The target is a phosphate ABC transporter substrate-binding protein from Halomonadaceae.

Target sequence: MRRMLTGGLLLLALFSFSSRGDELAVIVIANRTVQQSSLPLETLRAIFAMRQRTLPDGQAVHVFVLPDDHPVHEEFSKKILGVYPHQLRLAWDRAVFSGTGQAPNEVEDEAEMLESVASTPGSIGYIKQSSLNDQVRVLDIE

Starting nanobody, numbered sequentially along its chain: QVQLVESGGGLVQVGGSLRLSCVVSGSIFSTSLVGWYRQAPGKRREMVADINSSDNPVYAGSVKGRFTISRDNAKKTSYLQMNNVKPEDTGVYYCRLTNGYSYWGQGTQVTVSS

Folding the sequences together gives this model.
């Protein structure tokens, strides 16, 4: 009698790693003066990469970001923007160094993010959805 | 696949009450922001209420004190309790779930009549 061990045990080990990346839901927020209720994903990517400095209606957009090592920034960069934090930093540094663009405004934490977006016309940022308050608007991603 | 199904819409008299429900298929419900939006004919879709995963609600000024949003994570369901309705509350009410990217239901009609 030949006993064949099938590769079925290897598949069970792979399922344990997929659920840990879904714990943090990040949303885009905007100042109440931002007229758009939603933006295309590619437009948001261009805005946060500082490649686009206006909203679709021509209003100047002011971008706030958290520090590169902040967990909310890491989640936002990876899950929404589709880049790692260091890739985004490199893009900003290249624009600043070459004189062709600006870095976004950095805030220290989500409390400062909320305060800055609430008080700055035409601004956008991001937070955990659990941190949402009534001073900012949610900006949906198309 | 995430799907959202709204129910509970219909005709309600001015000053009356109505309860909307949104049932969500998908495991992301309990960690996501849930919202209700509405659109009247000829107007842009507007936010009515949002409720985060910690049960903290945010309301549009036009509905504060009249509407209550809630969520039941076990049933993957959000409710919008509409009290003291006004003619301007007439419209299609949409449920929205977001965890970064947004998912929308098909909507349920609410009509406020005198």
């Amino acid at each position: 009698m030949r006993r064949m061990l099938t590769g079925g045990l290897l598949l069970l080990a792979l399922f344990s790693f997929s659920s840990r990346g879904d714990e943090l839901a990040v949303i885009v927020i905007a100042n109440r003066t931002v007229q758009q209720s939603s933006l295309p994903l590619e437009t948001l990517r261009a805005i946060f990469a500082m490649r686009q400095r206006t909203l679709p209606d021509g209003q100047a957009v002011h971008v706030f970001v958290l520090p590169d090592d902040h967990p909310v920034h890491e989640e936002f960069s990876k899950k929404i923007l589709g880049v790692y934090p260091h890739q985004l930093r490199l893009a900003w540094d290249r624009a600043v160094f070459s004189g062709t663009g600006q870095a976004p405004n950095e805030v220290e934490d989500e409390a400062e993010m909320l305060e800055s977006v609430a008080s700055t016309p035409g601004s956008i940022g991001y937070i955990k959805q659990s941190s949402l308050n009534d001073q900012v608007r949610v900006l949906d991603i198309e | 696949q995430v799907q959202l199904v709204e129910s509970g819409g219909g005709l309600v008299q001015v000053g009356g009450s109505l309860r909307l429900s949104c049932v969500v298929s998908g495991s992301i419900f309990s960690t996501s922001l849930v919202g209700w939006y509405r659109q009247a004919p000829g107007k842009r879709r507007e936010m009515v209420a949002d409720i985060n995963s910690s049960d903290n609600p945010v309301y549009a000024g036009s509905v504060k004190g009249r509407f209550t949003i809630s969520r039941d994570n076990a049933k993957k369901t959000s409710y919008l309790q509409m009290n003291n309705v006004k003619p301007e509350d007439t419209g299609v009410y949409y449920c929205r779930l977001t965890n970064g990217y947004s998912y929308w239901g098909q909507g349920t009609q609410v009509t406020v009549s005198s």

All structures and binding outcomes here are computed predictions, and none is measured in an experiment.

## Mutant 1

The first edit is Thr98 to Val in the nanobody's CDR3, where threonine grazes the target's Ile27. Following this edit, predicted binding is greatly reduced, and the model finds no reliable pose. Valine is similar in shape but lacks the hydroxyl, so this position may need a polar group.

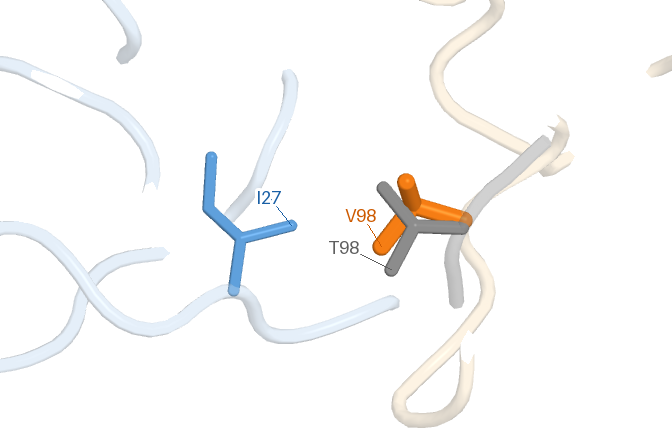
Thr98 to Val near Ile27, with the old side chain gray, the new one orange and target residues blue. The close-ups each come from a single predicted structure, whose polar contacts are dashed; the text goes by what most predictions agree on, which may be fewer bonds.

## Mutant 2

This mutant pairs Ser53 to Thr in CDR2 with Tyr101 to Leu in CDR3. Ser53 hydrogen-bonds to the target's Gln129, and Tyr101 rests against its Ile141. What the pair does, basically, is leave predicted binding about as it was.

Thr53 keeps the hydrogen bonds and adds packing on Gln129, while Leu101 still meets Ile141. The nanobody's Arg96 gains packing on the target's Asp140, but its Thr31 loses a backbone hydrogen bond to Gln129. Both replacements plausibly preserve the chemistry that matters, though neither is carried forward.

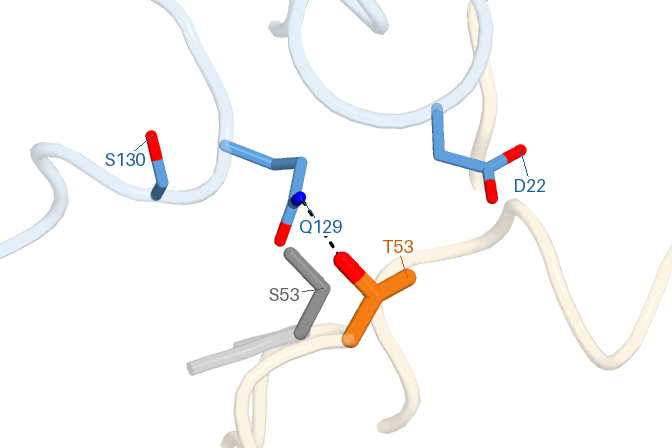
Ser53 to Thr, with the target's Asp22, Gln129 and Ser130.

## Mutant 3

Tyr101 to Arg changes the same neighbor of the target's Ile141. This edit makes predicted binding much weaker, leaving no dependable pose. A charged side chain probably suits this hydrophobic contact less well than tyrosine or leucine.

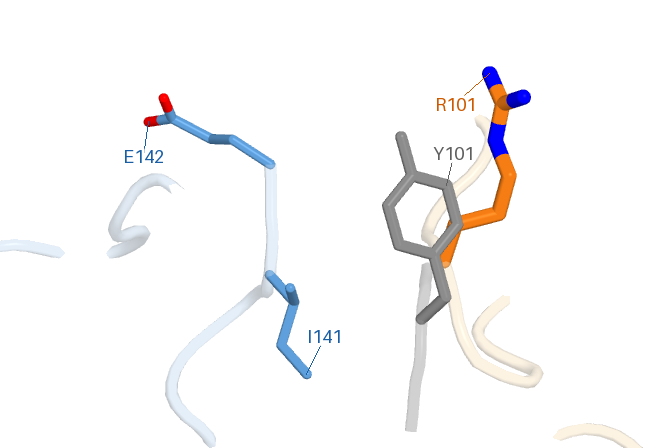
Tyr101 to Arg, with the target's Ile141 and Glu142.

## Mutant 4

Ser54 to Asn alters a CDR2 residue that only brushes the target's Ser130. This one is flagged by the prediction as probably tighter than the starting design, and it becomes the best design so far. Asn54 touches Ser130 just as lightly, so the contacts do not explain the gain.

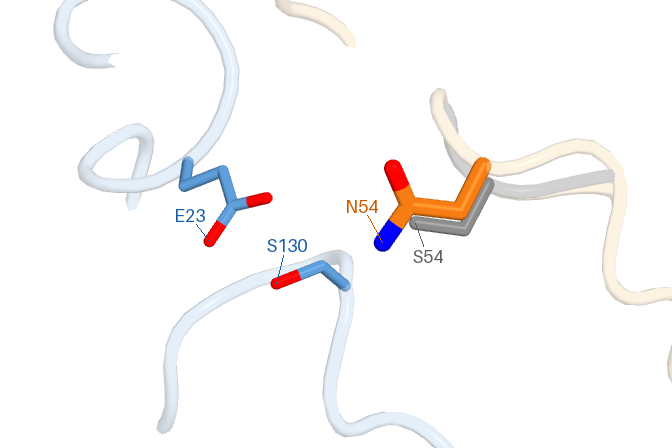
Ser54 to Asn, with the target's Glu23 and Ser130.

## Mutant 5

Asn52 to Ser in CDR2 comes with Ser102 to Lys in CDR3. Asn52 lies against the target's Gln129 and Ser130, hydrogen-bonding to the latter's backbone, while Ser102 hydrogen-bonds to its Asp140. What happens to predicted binding is that it drops sharply, with no convincing pose. Serine may be too short to replace the amide, and lysine, despite its complementary charge, may be too long to fit beside Asp140.

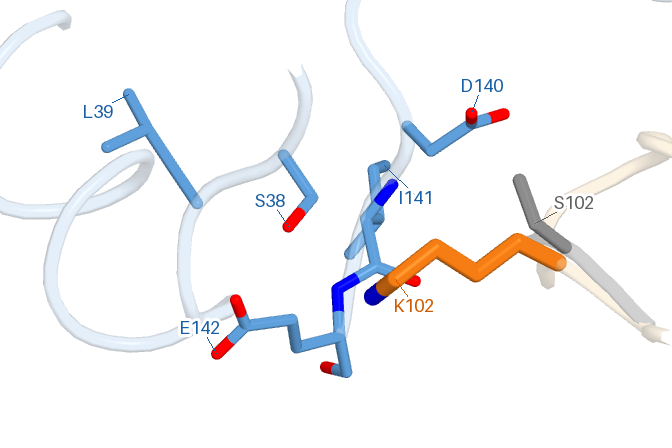
Ser102 to Lys laid onto the earlier pose, with the target's Asp140, Ile141 and Glu142.

## Mutant 6

Here the edits are Leu33 to Asn in CDR1 and Asn52 to Thr. Leu33 nestles against the target's Leu132 and Val138, and Asn52 holds its Ser130 backbone. Following these edits, predicted binding is far weaker and the pose is uncertain. A polar group on a hydrophobic patch could be responsible, as could the missing amide at 52.

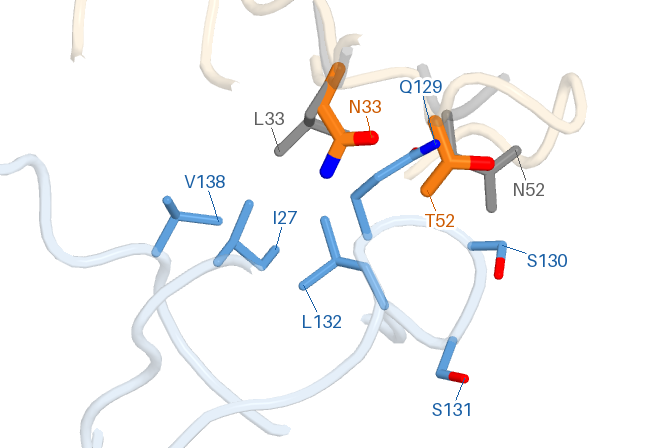
Leu33 to Asn and Asn52 to Thr on the earlier pose, with the target's Gln129, Ser130, Leu132 and Val138.

## Mutant 7

Asn54 to Leu replaces the side chain that skims the target's Ser130. What this does, basically, is cut predicted binding severely. Leu54 actually packs against Ser130, so closer contact is not enough. This spot may favor polar residues such as serine and asparagine.

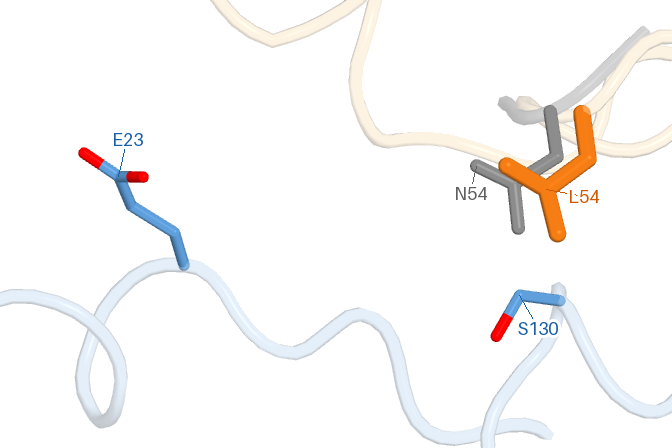
Asn54 to Leu, with the target's Glu23 and Ser130.

## Mutant 8

Leu33 to Phe puts a ring in place of the leucine lying on the target's Leu132 and Val138. The edit makes predicted binding weaker. The nanobody adopts a different pose, with Phe33 against the target's Arg32, Asp134 and Val136. The original patch seems to select for size and shape as well as hydrophobicity.

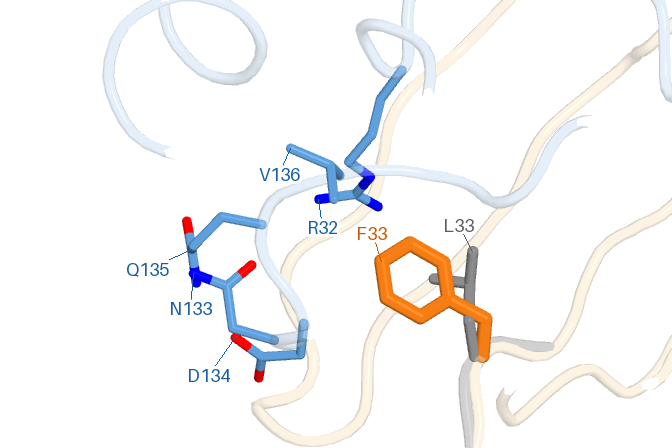
Leu33 to Phe, with the old binder laid onto the new pose near the target's Arg32, Asp134 and Val136.

## Mutant 9

Asn54 to Ser is combined with Asn99 to Gly in CDR3. Asn54 sits at the edge of the target's Ser130, and Asn99 lightly touches its Ala25, Val26 and Ile80. The prediction flags this mutant as probably far looser than the best design so far, with no settled pose. Serine at 54 undoes the earlier gain but allowed a pose in the starting design, so glycine may add to the loss by loosening CDR3.

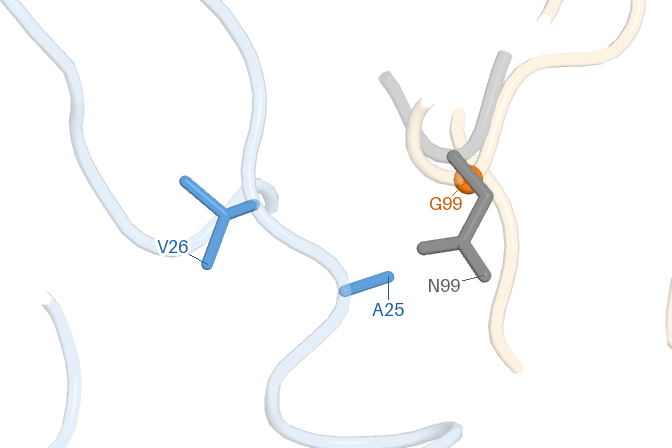
Asn99 to Gly, with the target's Ala25 and Val26.

## Mutant 10

This mutant carries Val58 to Thr in CDR2 and Arg96 to Leu in CDR3. Val58 covers the target's Leu132, Asn133 and Asp134, while Arg96 forms a salt bridge with its Asp140. What happens to predicted binding is that it falls steeply, and no trustworthy pose emerges. Leucine cannot form the salt bridge and threonine makes a packing surface more polar, so either could contribute.

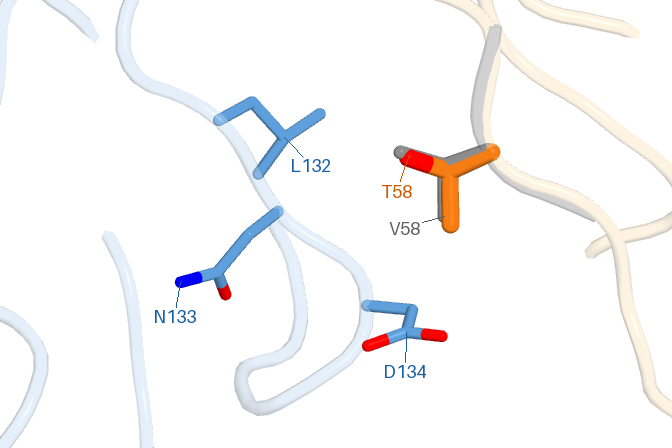
Val58 to Thr on the earlier pose, with the target's Leu132, Asn133 and Asp134.

## Mutant 11

Thr31 to Tyr and Leu33 to Tyr both lie in CDR1. Thr31 packs against the target's Asp22 and makes a backbone hydrogen bond to its Gln129, while Leu33 meets its Leu132 and Val138. Following these edits, predicted binding is much reduced, and the model cannot place the nanobody reliably. The rings may crowd the interface, as phenylalanine seemed to at 33.

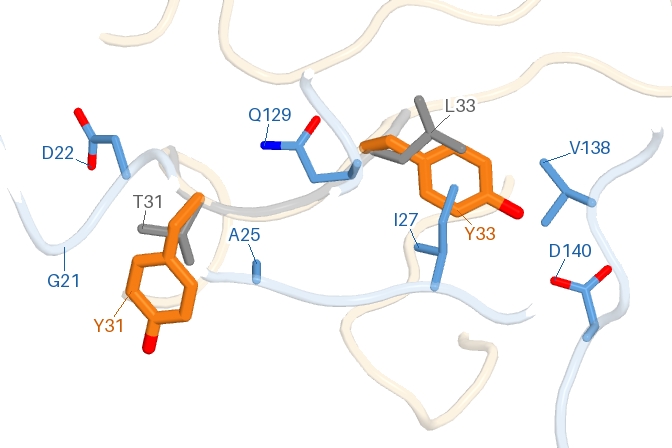
Thr31 to Tyr and Leu33 to Tyr on the earlier pose, with the target's Asp22, Ile27, Gln129 and Val138.

## Mutant 12

Leu33 to Val is paired with Asp50 to Glu in CDR2. Both original residues lean on the target's Leu132, and Leu33 also reaches its Val138. What the pair does, basically, is reduce predicted binding heavily, leaving the pose unresolved. Even conservative edits change reach: valine may fall short of the patch, or glutamate may push its charge too close.

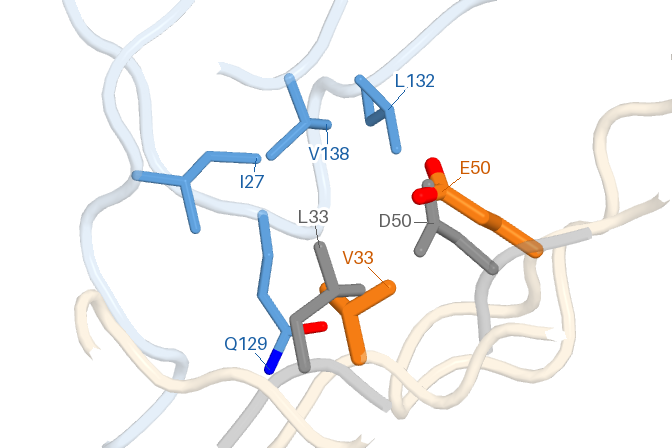
Leu33 to Val and Asp50 to Glu, with the target's Ile27, Gln129, Leu132 and Val138.

## Mutant 13

The edits are Thr31 to Lys and Asp50 to Pro. Thr31 contacts the target's Asp22 and Gln129, and Asp50 its Leu132. Together they make predicted binding far weaker, with no credible pose. Lysine may be too long here, or proline may distort the strand leading into CDR2.

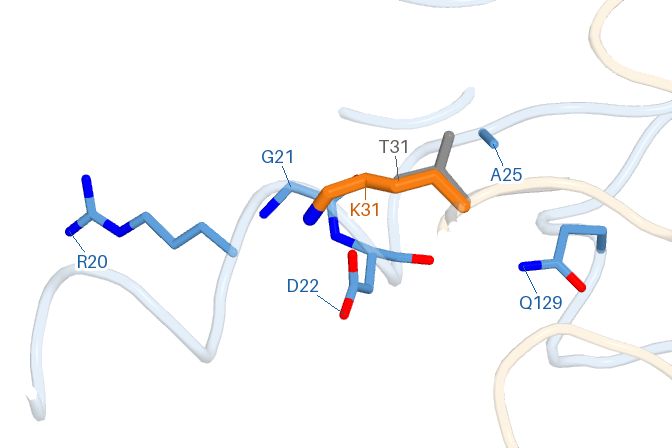
Thr31 to Lys on the earlier pose, with the target's Arg20, Asp22 and Gln129.

## Mutant 14

Ser30 to Arg in CDR1 joins Thr98 to Asn. Ser30 has no lasting contact with the target, and Thr98 only grazes the target's Ile27 and Asp140. The prediction flags this mutant as probably far tighter than the best design so far, which it replaces, keeping Asn54.

Asn98 packs against Ile27 and hydrogen-bonds to Asp140, while Arg30 brushes the target's Gly21, Leu24 and Gln129. Elsewhere in the nanobody, Ser32 gains a backbone hydrogen bond to Gln129, Tyr37 hydrogen-bonds to Asp140, and Arg96 packs against Asp140. An amide can donate a hydrogen bond to a carboxylate where valine cannot, which fits the first mutant. Still, neither edit is tested alone, so the credit belongs to the pair.

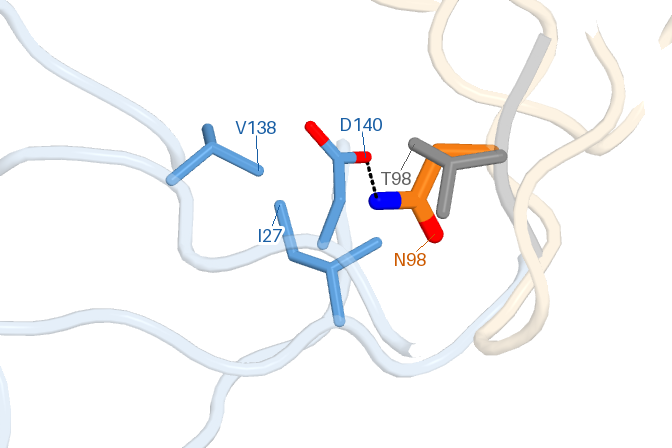
Thr98 to Asn, with the target's Ile27, Val138 and Asp140.

## Mutant 15

Leu33 to Arg comes with Asn54 to Ser. Leu33 now sits among the target's Ile27, Gln129, Leu132 and Val138, and Asn54 still skims its Ser130. What happens to predicted binding is that it goes far down, without a stable placement. Burying a charge in a mostly hydrophobic patch is probably costly, and the earlier gain from Asn54 may be lost too.

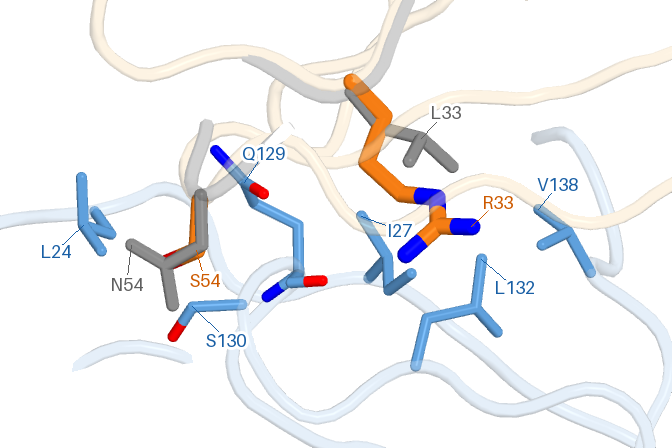
Leu33 to Arg and Asn54 to Ser on the earlier pose, with the target's Ile27, Ser130, Leu132 and Val138.

## Mutant 16

Asn54 to Leu is combined with Gly100 to Leu in CDR3. Asn54 borders the target's Ser130, and Gly100 lightly touches its Ala25, Val26, Ile27, Ile80 and Ile141. Following these edits, predicted binding is reduced. The pose changes, and neither leucine keeps a consistent contact. There may be no room for a side chain at 100, but Leu54 was already unfavorable alone.

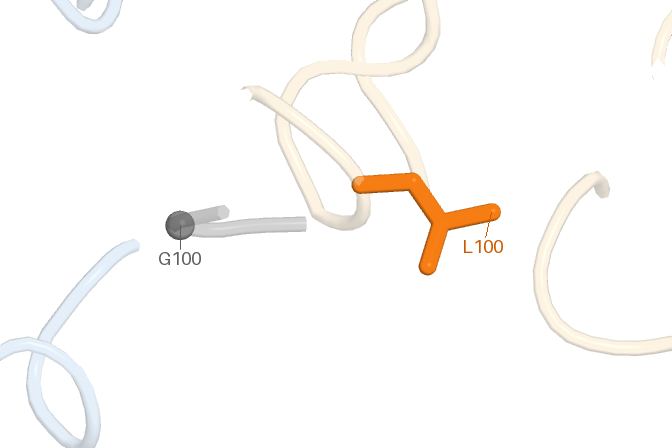
Gly100 to Leu, with the old binder laid onto the new pose and no target residue close enough to draw.

## What the target wants

The best design overall is mutant 14, carrying Ser30 to Arg, Ser54 to Asn and Thr98 to Asn. It is predicted to bind far better than the starting nanobody, with a confidently modelled interface.

Final sequence: QVQLVESGGGLVQVGGSLRLSCVVSGSIFRTSLVGWYRQAPGKRREMVADINSNDNPVYAGSVKGRFTISRDNAKKTSYLQMNNVKPEDTGVYYCRLNNGYSYWGQGTQVTVSS

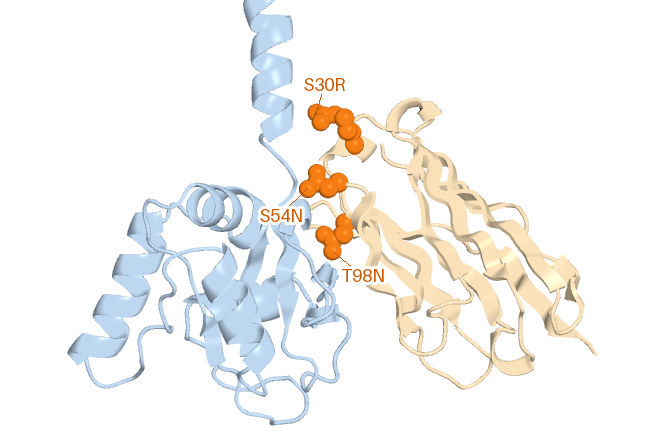
The final complex, with the target pale blue, the binder pale orange and side chains that differ from the start as orange spheres.

The predictions favor polar partners around the target's Asp140: a salt bridge from the nanobody's Arg96 and hydrogen bonds from its Tyr37, Asn98 and Ser102. At the target's Gln129 and Ser130, they favor hydrogen bonds from the backbone of nanobody residues 31 and 32, an amide at 52 and a small hydroxyl side chain at 53. Nearby, Asn54 is preferred, and Arg30 is supported only together with Asn98.

For packing, they favor leucine at 33 against the target's Ile27, Leu132 and Val138, and a sizeable uncharged side chain at 101, where tyrosine meets the target's Leu41, Ile80 and Ile141. The nanobody's Val58 covers Leu132 to Asp134 of the target, its Lys64 forms a salt bridge with Asp134, and its Asn99 and Tyr101 hydrogen-bond to the target at Lys79.

The edits most clearly disfavored are valine at 98, arginine at 101, leucine at 54 and phenylalanine at 33. Paired edits also suggest caution with bulk at 31 or 100, and with replacing Asp50, Asn52 or Arg96, though their individual effects remain unseparated.